The target is a Toprim domain protein from Bacillales, and the sequence used here may be just one domain of the full protein.

Target sequence: MQKVIIVEGKTDQRRLEEVLAEPVTFLLTHGTLGEEELLRRLLPYEREDVYIFVDADEPGNRLRRLLGRWFPRAKHLYTRKIYREIAHTPLAYLARVLDEAHFAVREEWLLAWERKVNGKERGRRRRRGRNRHFDEEEGSEGRGT

The binder is a 78-residue minibinder with the starting sequence: MNLKFLSESGNKVFFRVRLSENFTEEKLKKFVKEFAKKYKAKIKAYGYPGGYYLIAIESKEKPKKMIKLFEKAFKKAQ

Co-folded model of the target and the binder:
């Protein structure tokens, strides 16, 4: 089971890739002419570990609701309203969002919150559990499958 | 389980259908053809690896009613 992030455009994808430390499949919604075509493109990934990360504005909210209906088990990632778009979101904030969602994030971002400690170089610890996949119930429409 | 309602939008209704030992591709094609004719619907079926289909139903019938009609007919056809 692979991790899949649905974003609006390539700029969003590229920005997230600056932070991620693991391979992720990106699905872009930009350029899709309608709901049927979008659903056709995205449905093959229904059983994957799907994350919805679209803009924090009205068009993005509508898209998120539509995607949520199609993928009710998908996880939702958010940027702040003040940033509106992933492309304008600080990399440190994106790193926090992805880390909290259990993505592997480049080590330099994991250390951003460490306190000033009189120790040295201890802040370069590896991510604990960040590169772990929880066995969430993917593909389950019921337990009998 | 073999049938999952996905969404409705405008005059269209979308389902995912999964094939099984008891519901083959041939049965699905026959079912879709008969259903489309009976309810004067346009139905597109898109096949995917792993034996499942996206079913797009377009008709003049109200979407909520079409959903119920399709679900009921599908259960009978299995």
């Amino acid at each position: 089971m692979q991790k899949v992030i649905i974003v609006e455009g390539k700029t969003d994808q590229r920005r997230l890739e600056e932070v991620l430390a693991e391979p992720v499949t990106f699905l872009l919604t930009h350029g899709t002419l309608g709901e049927e075509e979008l659903l056709r493109r995205l449905l093959p990934y229904e059983r994957e570990d799907v994350y919805i990360f679209v803009d924090a504005d009205e068009p993005g909210n509508r898209l998120r609701r539509l995607l949520g209906r199609w993928f009710p088990r998908a996880k939702h990632l958010y940027t702040r309203k003040i940033y509106r778009e992933i492309a304008h979101t600080p990399l440190a904030y994106l790193a926090r969002v992805l880390d909290e969602a259990h993505f592997a994030v480049r080590e330099e971002w994991l250390l951003a919150w460490e306190r000033k400690v009189n120790g040295k170089e201890r802040g370069r610890r590896r991510r604990r559990g960040r590169n772990r996949h929880f066995d969430e119930e993917e593909g389950s429409e019921g337990r009998g499958t | 389980m073999n049938l999952k309602f996905l969404s409705e939008s405008g005059n269209k209704v979308f389902f995912r259908v999964r094939l099984s030992e008891n519901f083959t591709e041939e049965k699905l094609k026959k079912f879709v053809k008969e259903f489309a004719k009976k309810y004067k619907a346009k139905i597109k079926a898109y096949g995917y690896p792993g034996g499942y289909y996206l079913i797009a139903i377009e008709s003049k019938e109200k979407p909520k009613k079409m959903i119920k009609l399709f679900e009921k007919a599908f259960k009978k056809a299995q």

The site on the target is mostly helical. It includes the hydrophobic residues Leu39, Leu43 and Trp70, the charged residues Glu35, Glu36, Arg40 and Arg69, and the loop residues Pro44, Glu46, Arg47 and Pro72. The binder faces it with four beta strands.

Each effect reported here reflects how a computer model rates the interface, and both structures and outcomes are predicted rather than measured. Every variant is compared with the working design, meaning the best one up to that point.

With L54V, on the binder's fourth strand, the modelled interface deteriorates sharply. Leu54 rests against the target's Leu39, Arg40 and Leu43, whereas the valine variant cannot be placed on the target with any confidence. Valine is a carbon shorter and branches close to the backbone, so it probably cannot reach far enough to fill this hydrophobic patch. Leu54 stays.

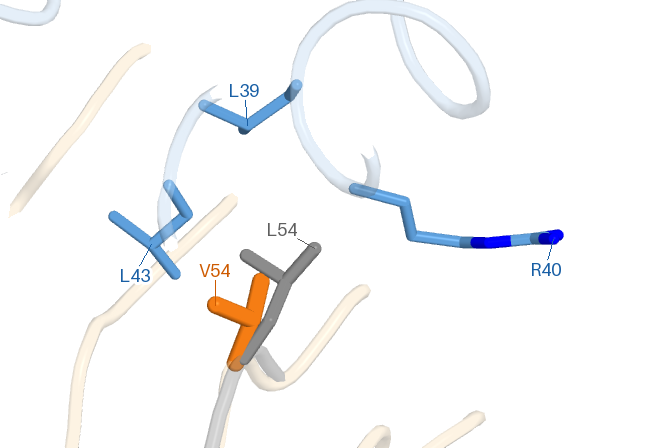
L54V, laid onto the earlier design's pose, with the old side chain in gray, the new one in orange and the target's Leu39, Arg40 and Leu43 in blue. These views use one predicted model apiece and draw its polar contacts as dashes; the discussion ignores those that don't recur across predictions.

A56G, further along the same strand, is predicted to be harmful. Ala56 only grazes the target's Glu36, yet the glycine variant has no reliable binding pose. So small a contact hardly explains the result, although glycine's flexibility may unsettle the strand. The swap is dropped.

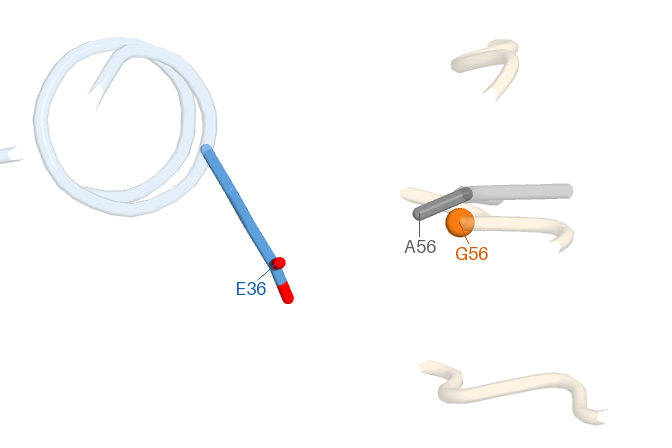
A56G beside the target's Glu36.

The modelled interface deteriorates with K12E, on the second strand. The binder's Lys12 forms a salt bridge with the target's Glu36, and the variant finds no dependable pose. Reversing the charge presumably turns that attraction into repulsion between two carboxylates, so the working design keeps its lysine.

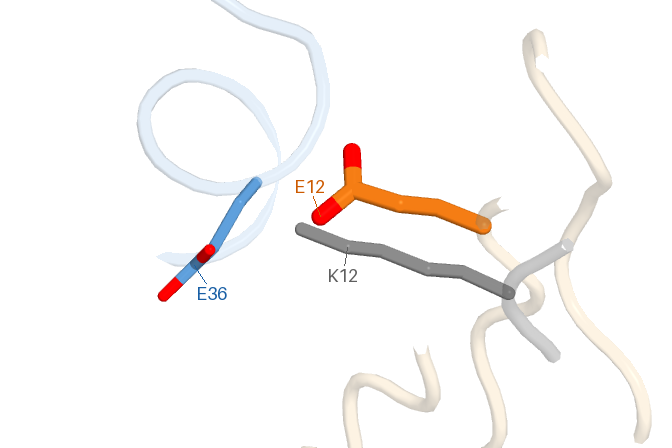
K12E and the target's Glu36.

A56K is predicted to be harmful. A lysine could in principle pair with the target's Glu36, which Ala56 lightly touches, but the variant's placement is too uncertain to show any such pairing. The position may lack room for a long side chain, whatever its charge. Alanine is retained.

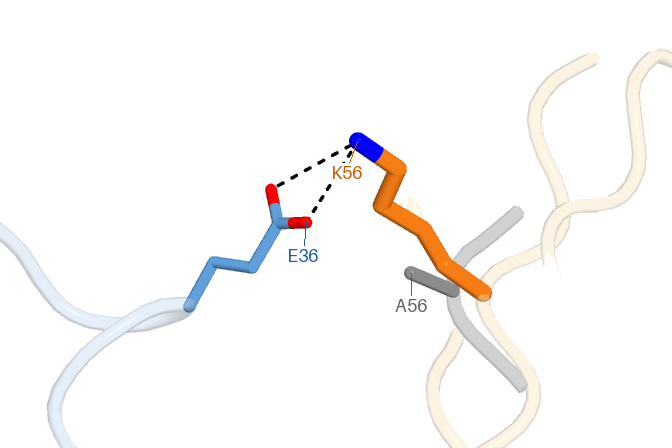
A56K next to the target's Glu36.

On the first strand, E8D improves the modelled interface. The binder's Glu8 has no consistent contact with the target, and Asp8 merely brushes the target's Glu35. Elsewhere, the binder's Tyr48 loses its packing against the target's Leu43. These changes do not account for the gain, though a shorter side chain may hold its negative charge in a less awkward place. Asp8 enters the working design.

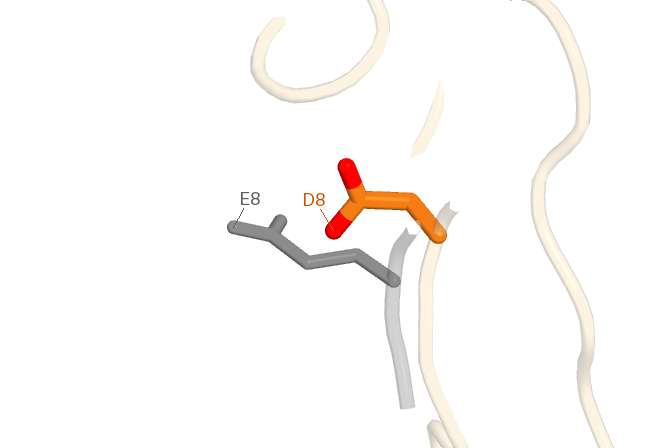
E8D, with no target residue near enough to be drawn.

Y48L, on the third strand, is predicted to be very helpful. Tyr48 makes a hydrogen bond to the backbone of the target's Arg40 and leans on its Pro44. Leu48 gives up the hydrogen bond but packs against both Leu43 and Pro44, which suggests that a compact aliphatic side chain fits this nonpolar spot better.

The surrounding contacts shift too. The binder's Pro49 now meets the target's Pro44, and its Arg16 settles against the target's Glu46. The binder's Arg18 is no longer near the like-charged Arg47 of the target, while its Tyr52 loses contact with Leu43. Any of these could contribute to the net effect, and the swap is carried forward.

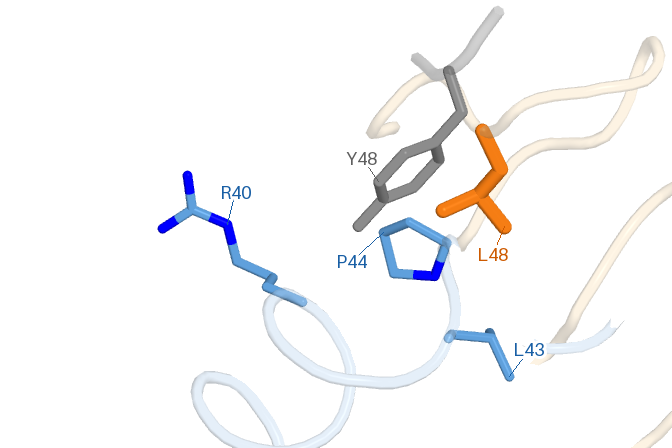
Y48L with the target's Arg40, Leu43 and Pro44.

A56H makes the modelled interface deteriorate severely. In the current working design Ala56 packs against the target's Glu36, and with histidine there the binder has no trustworthy pose. Taken with the glycine and lysine variants, this suggests a tight space that suits a methyl group better than either a bulky side chain or none. Ala56 remains.

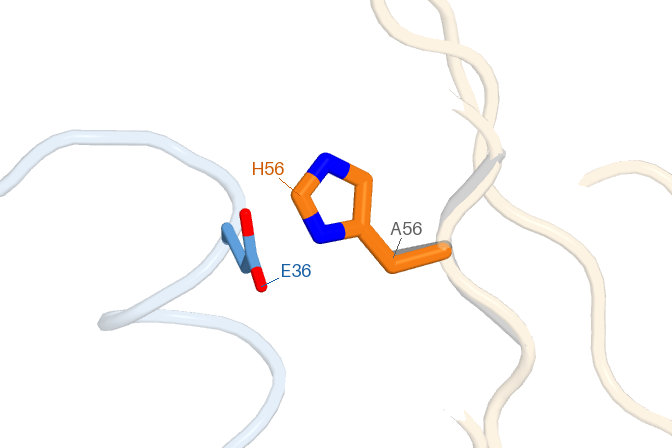
A56H, overlaid on the earlier design's pose, near the target's Glu36.

Y46W, on the third strand, is predicted to be very harmful. The binder's Tyr46 hydrogen-bonds to the target's Glu36 and lies against its Arg40. Tryptophan packs against both but makes no such hydrogen bond. The binder's Ser9 gains a hydrogen bond to the target's Glu35, while its Leu6 and Arg16 lose their packing on the target's Leu39 and Glu46, respectively. The larger ring probably disturbs the fit as well as removing a well-placed hydroxyl, and it is not adopted.

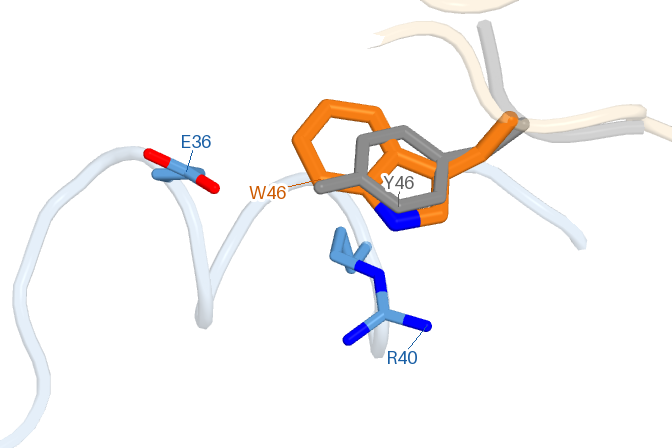
Y46W with the target's Glu36 and Arg40.

At the same position, the modelled interface deteriorates with Y46D. Aspartate forms a salt bridge with the target's Arg40, but it also puts a negative charge beside Glu36, where tyrosine offers a hydrogen bond. The binder's Leu6 and Arg16 pick up contacts with the target's Leu43, and its Lys4 bonds to the backbone of the target's Trp70. Meanwhile its Ser9 and Arg16 lose packing against Glu35 and Glu46. The new contacts apparently cannot offset the repulsion and the missing ring, so Tyr46 is kept.

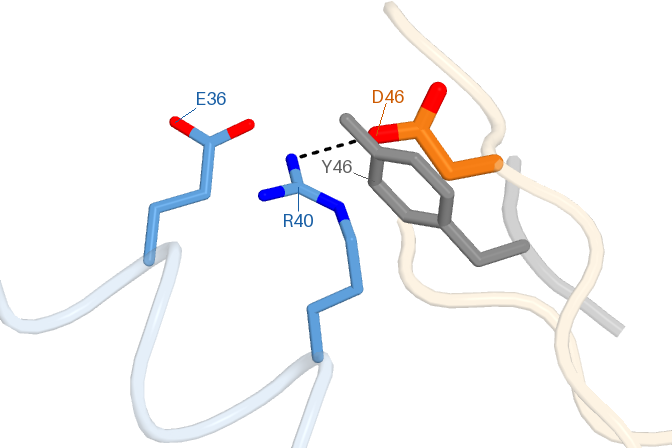
Y46D with the target's Glu36 and Arg40.

D8N is predicted to be helpful. Like the aspartate before it, the binder's Asn8 makes only glancing contact with the target's Glu35, so no new interaction explains the gain. Asparagine is about the same size but uncharged, and it may ease repulsion from this acidic part of the target. The working design takes on Asn8.

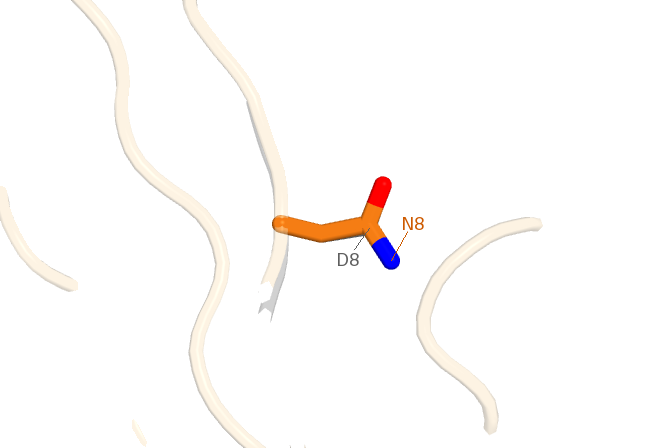
D8N, where no target residue lies close enough to be shown.

The reversion L48Y causes the modelled interface to deteriorate greatly. Tyrosine regains its hydrogen bond to the backbone of the target's Arg40 and still touches Pro44, but it lacks leucine's contact with Leu43. The packing of the binder's Pro49 on Pro44 disappears, and its Arg16 trades packing on the target's Glu46 for packing on Leu43. New hydrogen bonds from the binder's Lys4 and Ser9 do not rescue the variant. The comparison now runs the same way in both directions, suggesting that nonpolar fit matters more here than a hydrogen bond. Leu48 stays in place.

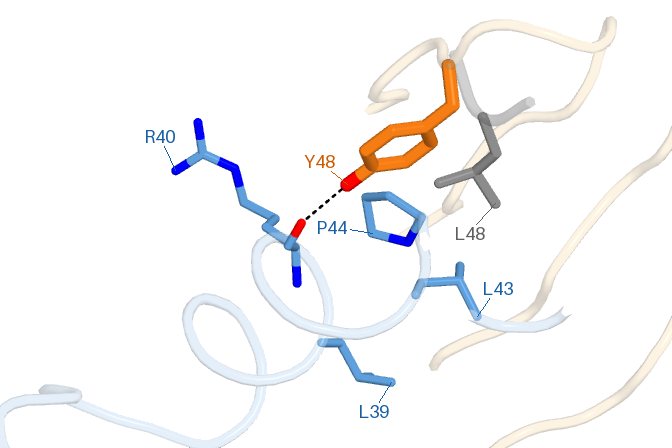
L48Y among the target's Leu39, Arg40, Leu43 and Pro44.

With K4R, on the first strand, the modelled interface improves. The binder's Lys4 starts out salt-bridged to the target's Glu46, but in the current working design it only skims Glu46, Arg69, Trp70 and Pro72. Arg4 forms the salt bridge, hydrogen-bonds to the backbone of Arg69 and Trp70, and rests on Pro72. The charge is unchanged, so the likely advantage is the broad guanidinium group, which can donate hydrogen bonds to several partners at once. Arg4 joins the working design.

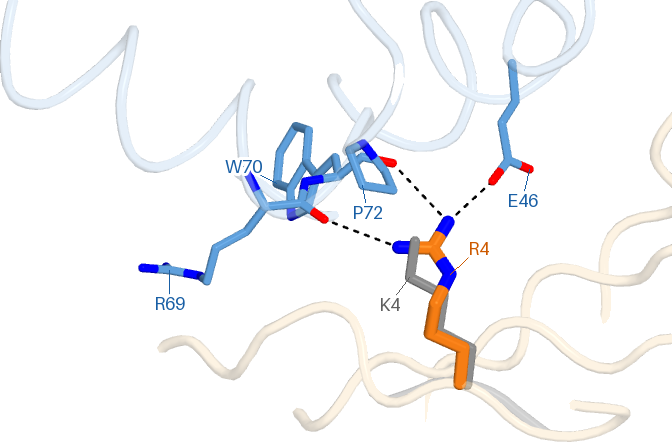
K4R with the target's Glu46, Arg69, Trp70 and Pro72.

L6I, on the same strand, is predicted to be strongly harmful. The binder's Leu6 packs against the target's Leu39. Isoleucine keeps that contact and adds one with Trp70, and the binder's Ser9 gains a hydrogen bond to the target's Glu35. The contacts therefore leave the loss unexplained. Branching next to the backbone may make for a poorer fit, and the leucine is retained.

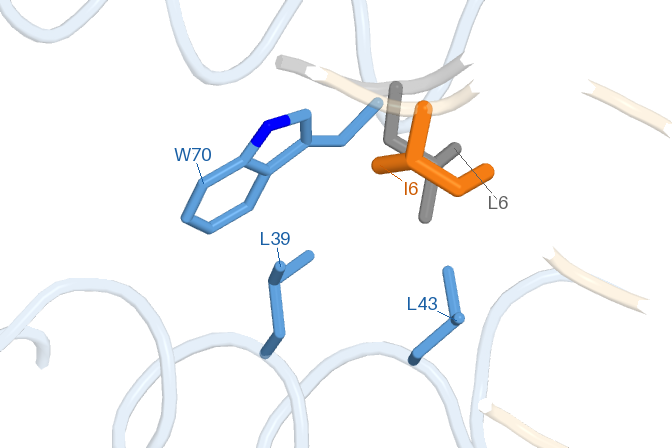
L6I with the target's Leu39, Leu43 and Trp70.

The modelled interface deteriorates markedly with Y46L. Leucine preserves the packing against the target's Arg40 but cannot hydrogen-bond to Glu36. A new backbone hydrogen bond from the binder's Leu6 to the target's Arg69 does not compensate. Tryptophan, aspartate and leucine all lose the bond to Glu36, which suggests that this position needs a hydroxyl held out on a ring of tyrosine's size. The working design is unchanged.

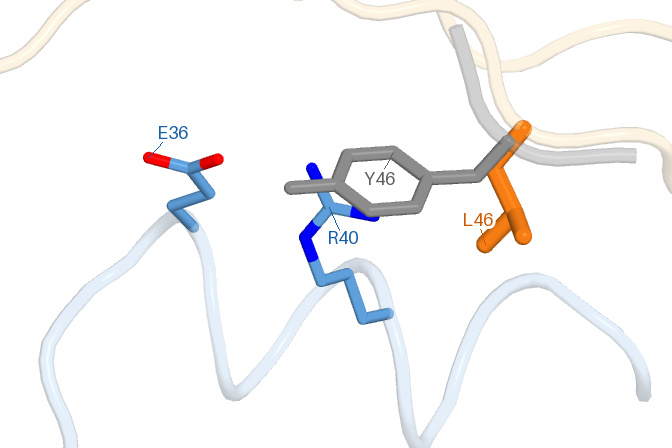
Y46L with the target's Glu36 and Arg40.

K44I, on the third strand, is predicted to be harmless, with no clear benefit either. The binder's Lys44 has a salt bridge to the target's Glu36 in the starting design, but by now it scarcely reaches that residue, and the same is true of isoleucine. The position appears to contribute little in this pose, and the lysine is left as it is.

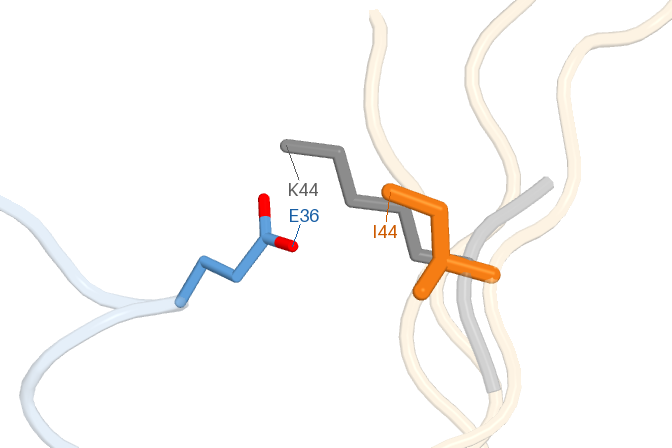
K44I near the target's Glu36.

F14N, on the second strand, is predicted to be highly harmful. The ring of the binder's Phe14 covers the target's Glu35, Glu36 and Leu39, while asparagine reaches only Leu39. The binder's Ser7 also loses its hydrogen bond to the target's Trp70, and its Leu54 comes away from Leu43, although its Leu6 gains packing and a backbone hydrogen bond with Trp70. A small polar side chain probably leaves a gap that affects its neighbours as well. Phe14 is kept.

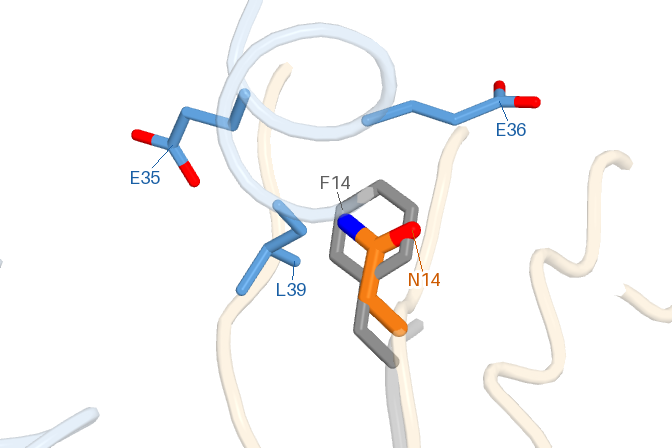
F14N with the target's Glu35, Glu36 and Leu39.

The best design overall carries K4R/E8N/Y48L, with position 8 reached by way of aspartate. Its modelled interface is much improved over the starting design's and is predicted with confidence.

Final sequence: MNLRFLSNSGNKVFFRVRLSENFTEEKLKKFVKEFAKKYKAKIKAYGLPGGYYLIAIESKEKPKKMIKLFEKAFKKAQ

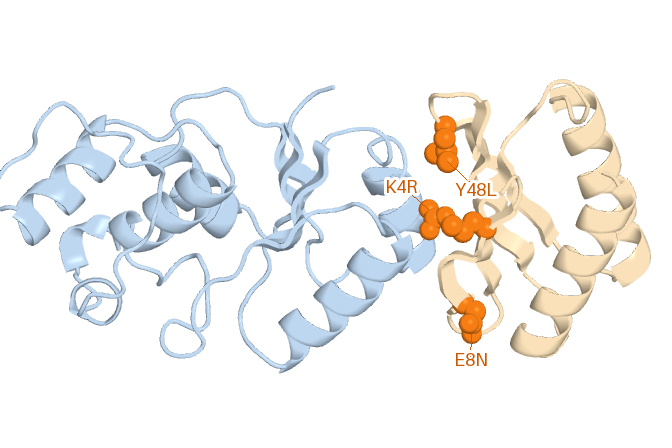
The whole final complex, with the target in pale blue, the binder in pale orange and the side chains changed by K4R/E8N/Y48L as orange spheres.

For this target, the predictions favor a closely fitting hydrophobic surface over its Leu39, Leu43 and Pro44. The binder supplies this with leucines at positions 6, 48 and 54 and a phenylalanine at 14. Shape seems to count as much as hydrophobicity, since isoleucine at 6, valine at 54 and tyrosine at 48 all fare far worse, as does the small, polar asparagine at 14.

Around that core, the predictions favor polar groups matched to the target's acids and exposed backbone. The binder's Lys12 and Tyr46 engage the target's Glu36, and its Arg4 links the target's Glu46 with the backbone of Arg69 and Trp70. The binder's Arg16 also pairs with Glu46, and its Ser7 bonds to the target's Glu35 and Trp70, though neither is tested by a swap. Position 8 does best with neutral asparagine, position 56 prefers alanine, and position 44 accepts lysine or isoleucine.

The models argue against acidic side chains near the target's Glu35 and Glu36, against glycine or bulky residues at binder position 56, and against giving up the hydrogen bond from the binder's Tyr46 or trading snug packing for an extra polar contact.